The target is the archaeal DNA-directed RNA polymerase subunit Rpo11.

Target sequence: MELNIIKEEKDMLQVELVGETHTLANILKEELYEDPKVKGAAYVKEDSLTSNPRIVIRTSGKKPMTALKDAAKRIQKQTDDFVSKFERAN

Starting minibinder sequence: SEEEEEEEEEEEELLLLFRKIQIKLNAVSVIKAAEEYTKNPELAEKFKKIMKELIEEFDKADDPEAADEAIEKLNEASEEFLEELAEQ

Backbone model:
């Protein structure tokens, strides 16, 4: 898996998630909207399932890369919590 | 040069987070699909058990090769589940 920075500005970041699925890209986009400093998050889709997913992130008051890391950490915690629930609950 | 090294470290940290998320989302997706879409309770229990065991194996992996091996097993089990789900 590789992260390819397509364009980076003070308040905008476009990244390509090489080797990732469109599922992860959509989940990241939706989680980014939970951050009040994220002003826009868009999934950029080329033409087919063979293209790598791209995400455009616009922020105010926080670097776009930081917002992306924060969203990823929240998703990781959510998946860990979900897994723990299955281990306990049976 | 130091700027380039700092940027590489940030990217590497983010990539590790994405890898952890991807693996656990894949496993969670199989567990959820087994509970929601499987018409056969035995099939559902089979894959839930497989996924829980593989998540534990991944969590115990201490080096990159062991982690990569566990990831490969998780991906193979997910593909097998999707094939069996399509056949039910």
């Amino acid at each position: 898996m590789e992260l390819n920075i397509i364009k980076e500005e003070k308040d905008m970041l476009q990244v390509e998630l090489v080797g990732e699925t469109h599922t992860l890209a959509n989940i990241l986009k939706e989680e980014l909207y939970e951050d009040p400093k994220v002003k826009g998050a868009a999934y950029v889709k080329e033409d087919s399932l063979t293209s790598n997913p791209r995400i455009v992130i616009r922020t105010s008051g926080k670097k776009p890369m930081t917002a992306l890391k924060d969203a990823a950490k929240r998703i990781q915690k959510q998946t860990d919590d979900f897994v723990s629930k299955f281990e306990r609950a049976n | 040069s130091e700027e380039e090294e700092e940027e590489e470290e940030e990217e590497e940290e983010l990539l590790l987070l994405f890898r952890k998320i991807q693996i656990k989302l894949n496993a969670v997706s199989v567990i959820k699909a087994a509970e929601e879409y499987t018409k056969n309770p035995e099939l559902a229990e089979k894959f839930k058990k497989i996924m829980k065991e593989l998540i534990e194996e991944f969590d115990k992996a201490d080096d990159p090769e062991a982690a990569d091996e566990a990831i490969e097993k998780l991906n193979e089990a997910s593909e097998e589940f999707l094939e069996e789900l399509a056949e039910q």

All structures and binding outcomes here are a model's predictions, not experimental measurements.

## Variant 1: I31M, E35D

With I31M and E35D in helix 1 of the starting binder, the modelled interaction gets stronger, and this variant becomes the template. Methionine rests against target F86, as isoleucine does, while the shorter aspartate only grazes target F86 and N90. Further along, target L3 exchanges its contact with binder F18 for one with binder E11. A flexible methionine may fit the F86 ring better, but the two mutations are not separated.

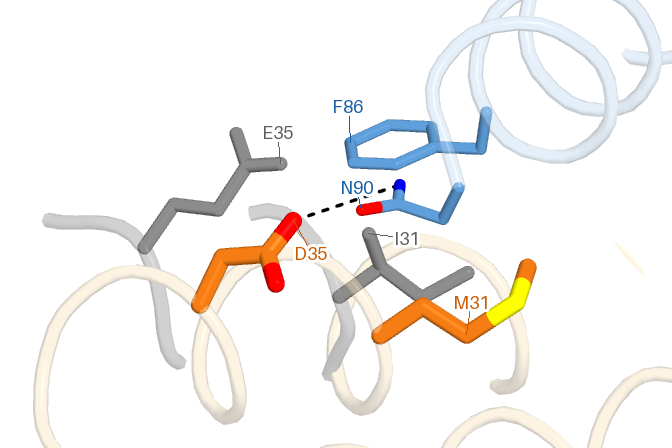
I31M and E35D beside target F86 and N90, with old side chains in gray, new ones in orange and target residues in blue. Throughout, dashed lines are the polar contacts of just the one model drawn; the text counts only contacts that most of the models share.

## Variant 2: E10L, M31S

The helix 1 pair E10L and M31S ranks far lower and is discarded. In the template, binder E10 lies against target M65 and hydrogen-bonds to target T66, while binder M31 covers target F86. The variant has no reliable placement on the target. Leucine's inability to make that hydrogen bond and serine's small, polar side chain are both plausible causes.

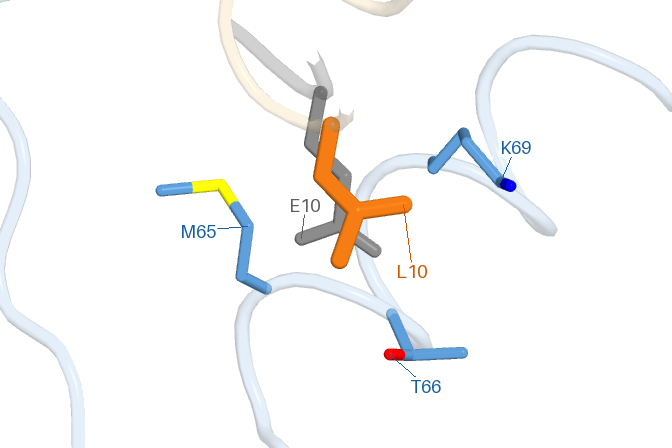
E10L with target M65, T66 and K69.

## Variant 3: L14F, R19L, K48M

A variant carrying L14F and R19L in helix 1 and K48M in helix 2 is predicted to bind much worse, so the template stands. Binder L14 normally nestles among target L3, L68 and K69, binder R19 meets target M1, and binder K48 hydrogen-bonds to target N90. Phenylalanine may crowd the leucine site, and methionine lacks lysine's hydrogen-bond donor. The new complex is too uncertain to identify the cause.

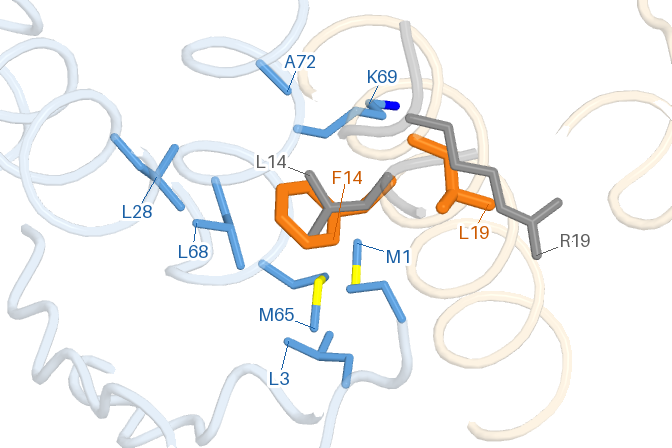
L14F and R19L with target residues including M1, L3, L68 and K69.

## Variant 4: E6A

E6A, near the start of helix 1, leaves the ranking about the same and is not retained. Neither glutamate nor alanine makes a consistent contact with the target, which probably explains why removing this charge matters little.

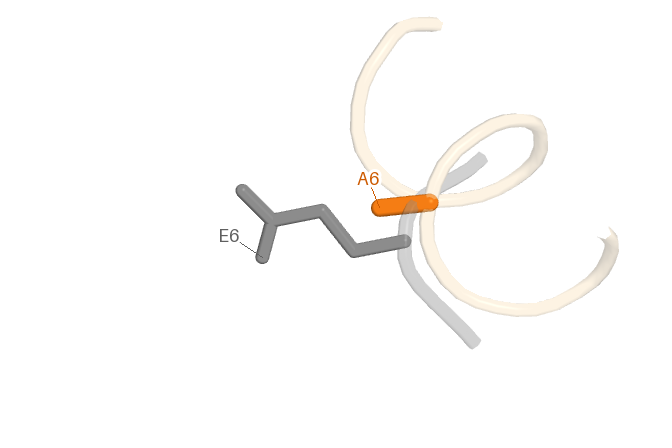
E6A, with no target residue near enough to be drawn.

## Variant 5: K24H

The modelled interaction is essentially unchanged by K24H in helix 1, and the template keeps lysine. That lysine lies along target T79 and D80 and forms a salt bridge with the aspartate. Histidine instead sits against target T79 and V83, so packing by the ring may roughly offset the lost charge pair.

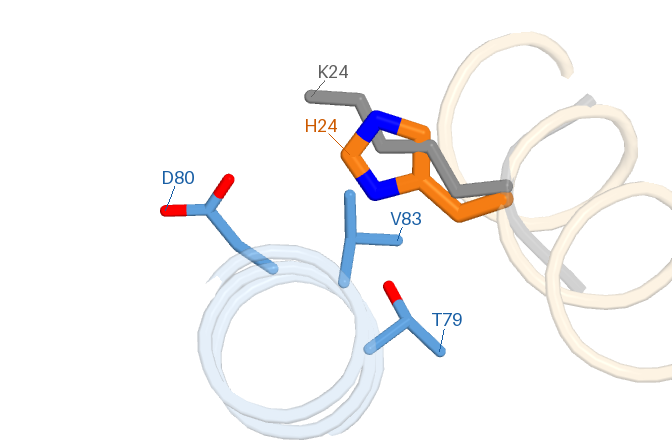
K24H with target T79, D80 and V83.

## Variant 6: E7D, L17T

Combining E7D and L17T in helix 1 gives a similar rank, and neither is adopted. Aspartate withdraws binder position 7 from the like charge of target E8. Threonine keeps the leucine's contacts with target A72 and Q76 but no longer reaches K73. Reduced repulsion might balance reduced packing, or both effects may simply be small.

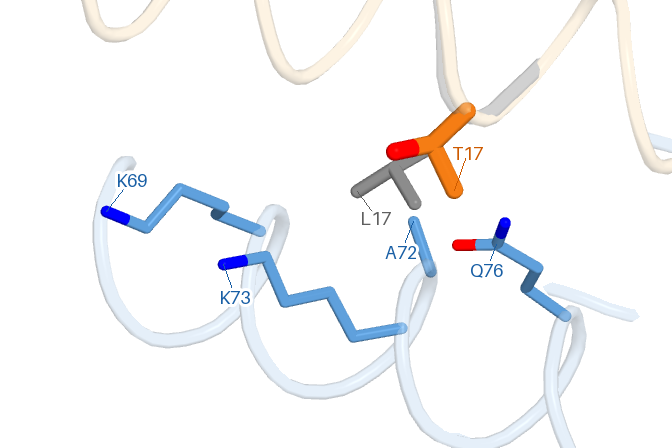
L17T with target K69, A72, K73 and Q76.

## Variant 7: V28M

V28M in helix 1 ranks level with the template and is set aside. Valine touches target F82, and the longer methionine reaches target T79 as well. Binder E13 meanwhile stops packing against target K69, which may cancel any benefit from the added reach.

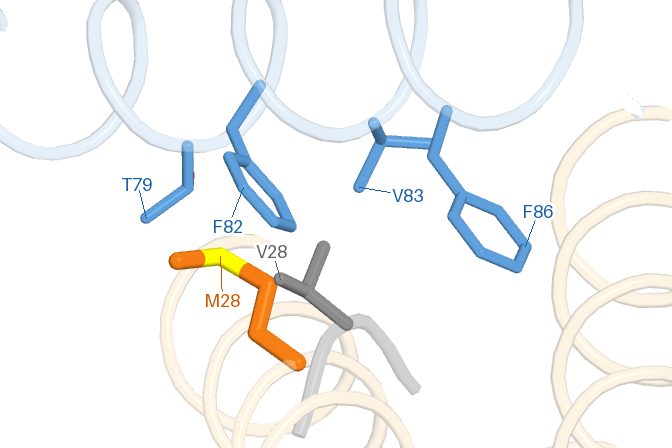
V28M with target T79, F82, V83 and F86.

## Variant 8: F18L, V28A, K52R

With F18L and V28A in helix 1 and K52R in helix 2, predicted binding hardly moves, and the template is kept. Binder F18 occupies a hydrophobic patch of target M1, L17, L24, L28 and A72, of which leucine reaches only M1 and L28. Alanine still meets target F82, and arginine still meets target E87. Binder I55 loses target V83, whereas binder E10 and Q22 gain target T66 and M1, respectively. These gains may compensate for the thinner packing.

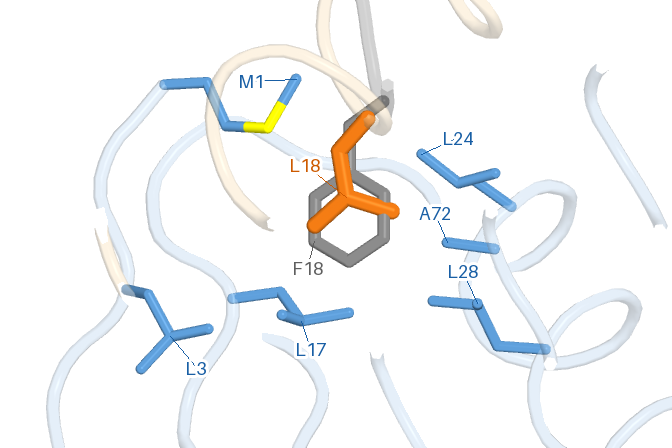
F18L with target M1, L3, L17, L24, L28 and A72.

## Variant 9: L17N, R19P

L17N and R19P, both in helix 1, make the modelled interface deteriorate sharply and are rejected. In the template, binder L17 lies across target A72, K73 and Q76, and binder R19 touches target M1. No dependable bound arrangement emerges for the variant. Proline probably disrupts the main binding helix, and asparagine puts a polar amide in place of a hydrophobic contact, so either could contribute.

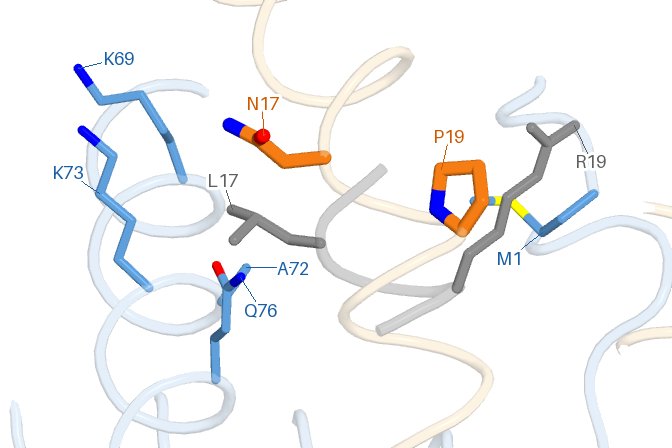
L17N and R19P with target M1, K69, A72, K73 and Q76.

## Variant 10: E11R, R19G

The helix 1 mutations E11R and R19G have little effect on rank and are not carried forward. Arginine contacts target L3 just as glutamate does, suggesting that this contact uses the carbon stem rather than the charge. Glycine gives up most of the contact between binder R19 and target M1, which therefore appears dispensable.

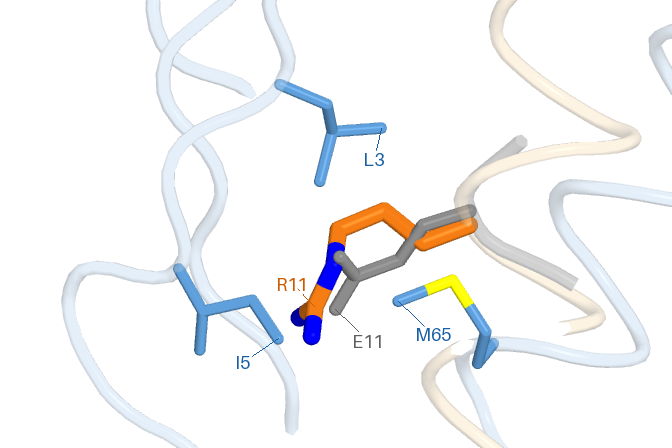
E11R with target L3, I5 and M65.

## Variant 11: E11N, L15Y, L17Q

Introducing E11N, L15Y and L17Q into helix 1 makes the modelled interaction far weaker, and the template remains. Binder E11 originally contacts target L3, binder L15 spans target M1, E2 and L3, and binder L17 covers target A72, K73 and Q76. The model cannot place the variant with confidence. Replacing two interface leucines with a bulky tyrosine and a polar glutamine plausibly spoils their packing, although no single mutation can be blamed.

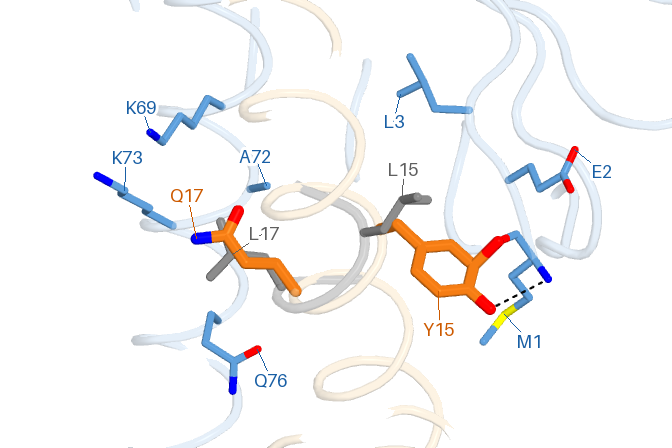
L17Q and L15Y with target residues including M1, E2, L3, A72, K73 and Q76.

## Variant 12: E11M, E13D, R19K

Together, E11M, E13D and R19K in helix 1 rank about as well as the template, which stays in place. Methionine extends the contact at target L3 to I5 and M65, and binder F18 regains target L3. However, aspartate loses the glutamate's salt bridges to target K69 and K73, and lysine only brushes target M1, where arginine packs. Added hydrophobic contact may make up for the missing charge pairs.

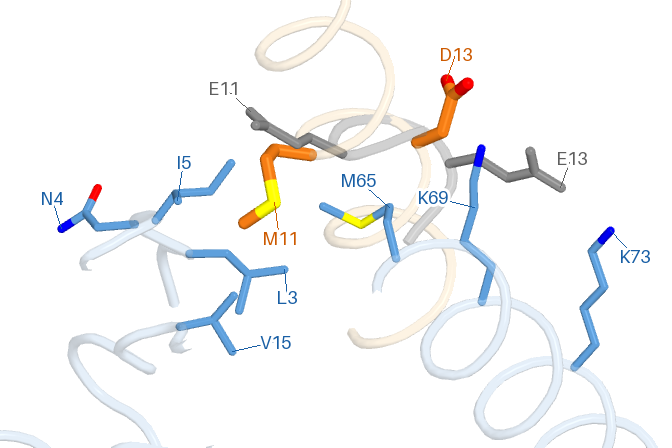
E11M and E13D with target residues including L3, I5, M65, K69 and K73.

## Variant 13: E13D, L17N

Pairing E13D with L17N in helix 1 yields a variant that ranks worse and is dropped. Its position on the target is uncertain. In the template, binder E13 pairs with target K69 and K73, and binder L17 rests on target A72, K73 and Q76. Because E13D is tolerated in variant 12, asparagine is the likelier cause, though the other mutations there may mask a cost of aspartate.

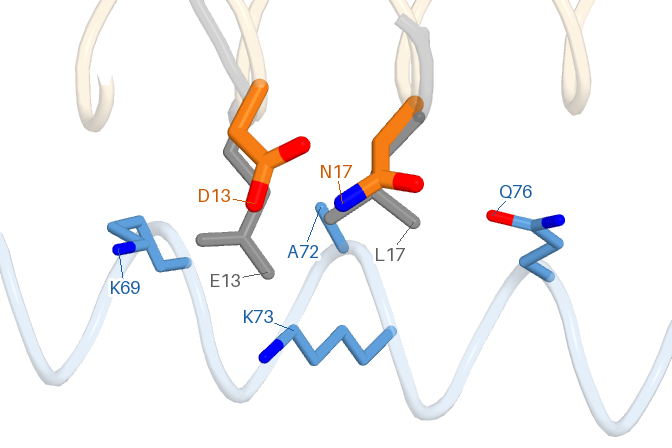
L17N and E13D with target K69, A72, K73 and Q76.

## Variant 14: K52L

The single mutation K52L in helix 2 improves the modelled interface and enters the template. Lysine contacts only target E87, whereas leucine also reaches target F86. A branched hydrocarbon suits an aromatic neighbor, so the gain probably comes from covering more of the ring that binder M31 already touches from helix 1.

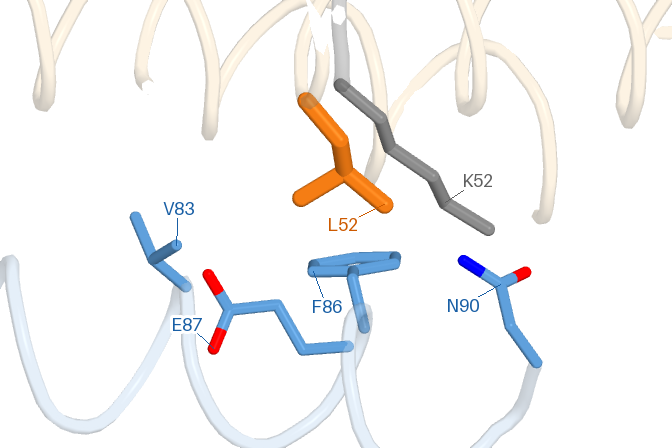
K52L with target V83, F86, E87 and N90.

## Variant 15: E11V, K24H, V28I

With E11V, K24H and V28I in helix 1, the design ranks higher and becomes the template. Histidine trades lysine's salt bridge to target D80 for a hydrogen bond to target T79, and lies against T79, D80 and V83. Isoleucine adds target T79 to valine's contacts with F82 and V83. Binder V11 only skims target L3, where glutamate packs, while binder E7 gains target I5. K24H alone is neutral in variant 5, so the benefit presumably involves its companions or the altered template.

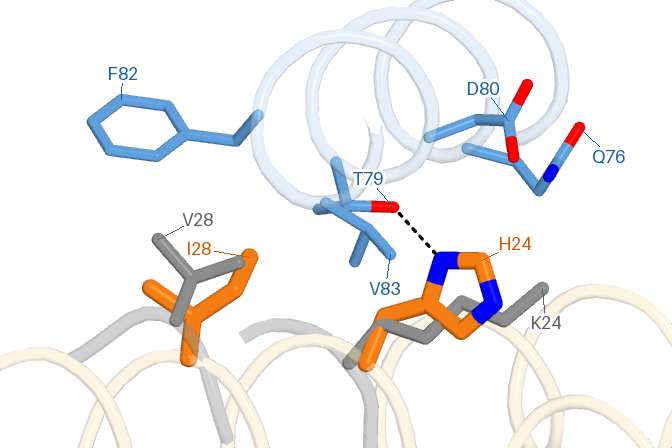
K24H and V28I with target Q76, T79, D80, F82 and V83.

## Variant 16: Q22M, E45K

Adding Q22M in helix 1 and E45K in helix 2 gives a design that is predicted to bind better, and both are kept. Glutamine scarcely reaches target M1, but methionine settles against target L24, extending the hydrophobic face of the binder helix. Binder position 45 has no stable target contact with either charge. Methionine is thus the more likely contributor, although it is not tested alone.

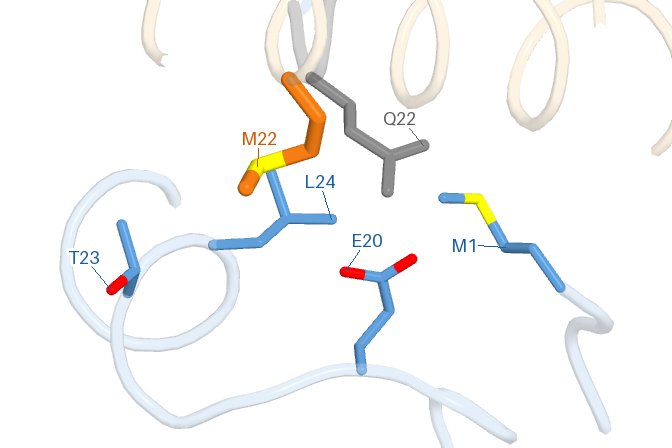
Q22M with target M1, E20, T23 and L24.

## Variant 17: E6A, R19K, K32T

E6A, R19K and K32T in helix 1 strengthen the modelled interaction, and all three join the template. Binder position 6 stays clear of the target, lysine preserves arginine's contact with target M1, and threonine largely relinquishes the old lysine's contact with target F86. Binder V11 and F18 gain target I5 and L68, respectively. Conversely, binder E13 loses its salt bridge to target K73, and binder L15 and L17 lose target L3 and Q76, respectively. These mixed changes do not clearly explain the improvement.

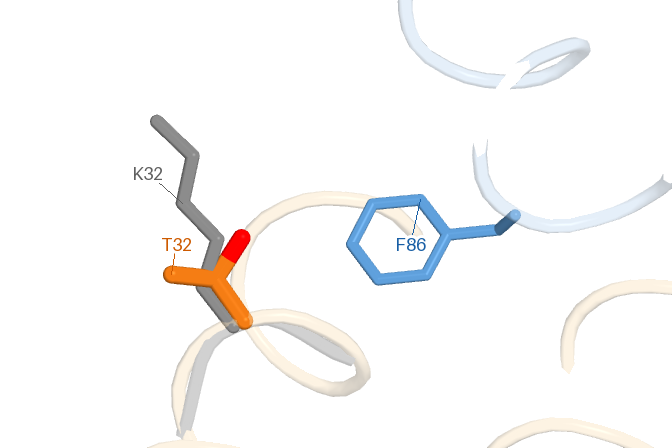
K32T with target F86.

## Variant 18: L17M, A70K, A86K

The combination of L17M in helix 1 with A70K and A86K in helix 3 ranks lower and is not adopted. Methionine keeps leucine's contacts with target A72 and K73 and adds packing and a backbone hydrogen bond to Q76. However, binder F18, K20 and H24 lose target M1, Q76 and V83, respectively. Neither helix 3 position engages the target before or after mutation, so methionine may be unsettling neighboring contacts.

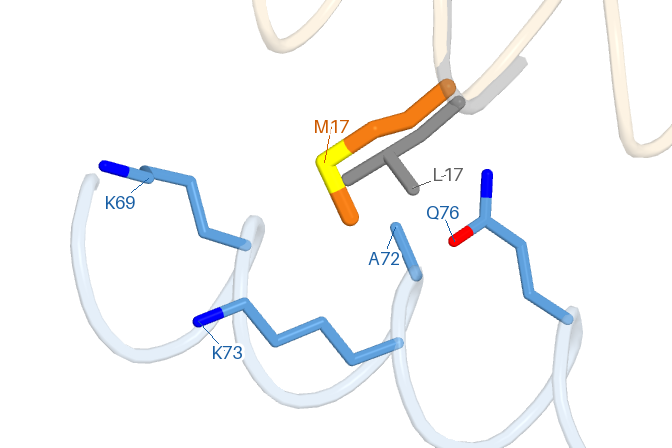
L17M with target K69, A72, K73 and Q76.

## Variant 19: S1H, L17M, L25I

With S1H at the binder's N terminus and L17M and L25I in helix 1, the modelled interaction gets weaker, leaving the template unchanged. Methionine again adds packing and a backbone hydrogen bond to target Q76, and binder K20 again loses that residue. Isoleucine retains little of binder L25's contact with target T79, and binder position 1 remains out of the interface. The repeated decline points to L17M, without isolating it.

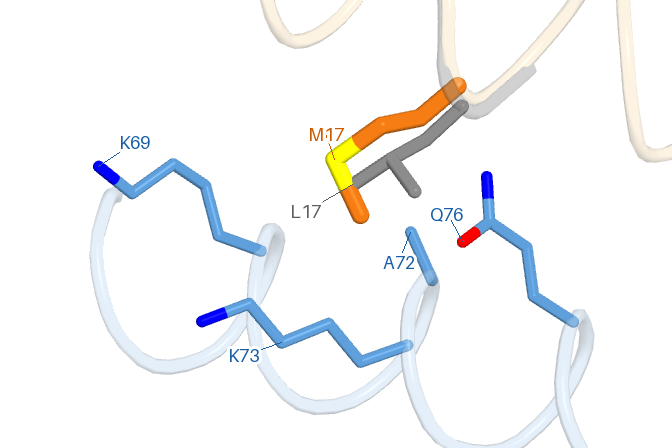
L17M beside target K69, A72, K73 and Q76.

## Final design

Variant 17 is the best design overall and ranks far higher than the start, with a confidently predicted interface. It carries E6A, E11V, R19K, Q22M, K24H, V28I, M31 in place of I31, K32T, E35D, E45K and K52L.

Final sequence: SEEEEAEEEEVEELLLLFKKIMIHLNAISVMTAADEYTKNPELAKKFKKIMLELIEEFDKADDPEAADEAIEKLNEASEEFLEELAEQ

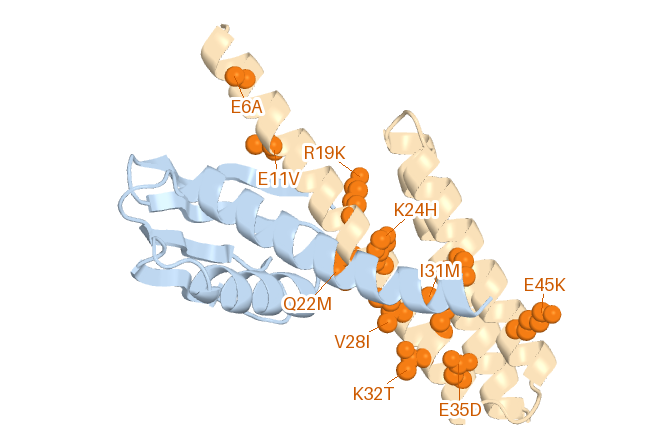
The final complex, with the target in pale blue, the binder in pale orange and side chains that differ from the start as orange spheres.

## What the predictions favor

The predictions favor a long binder helix with a continuous, mostly hydrophobic face. At its center, binder L14, F18, I21 and M22 cover a patch that includes target L3, L24, L28, L68, A72 and I75, flanked by binder L15 on target M1 and binder L17 on target A72 and K73. Further along, binder L25, I28 and M31, with L52 and I55 from helix 2, cover target T79, F82, V83 and F86. Medium-sized nonpolar side chains suit this stretch, and leucine at binder position 52 is the one gain shown in isolation.

Polar residues suit the edges, where binder E10 and E13 form salt bridges with target K69 and binder H24 hydrogen-bonds to target T79. Binder positions 6, 11, 19 and 28 accept more than one side chain, and extra contacts alone do not guarantee a higher rank.

Binder position 17 is best left as leucine: threonine is tolerated, but every variant with asparagine, glutamine or methionine there ranks lower. The predictions also argue against proline within helix 1, aromatic residues at binder positions 14 and 15, and the pairing of E10L with M31S, although each warning rests on variants with several mutations.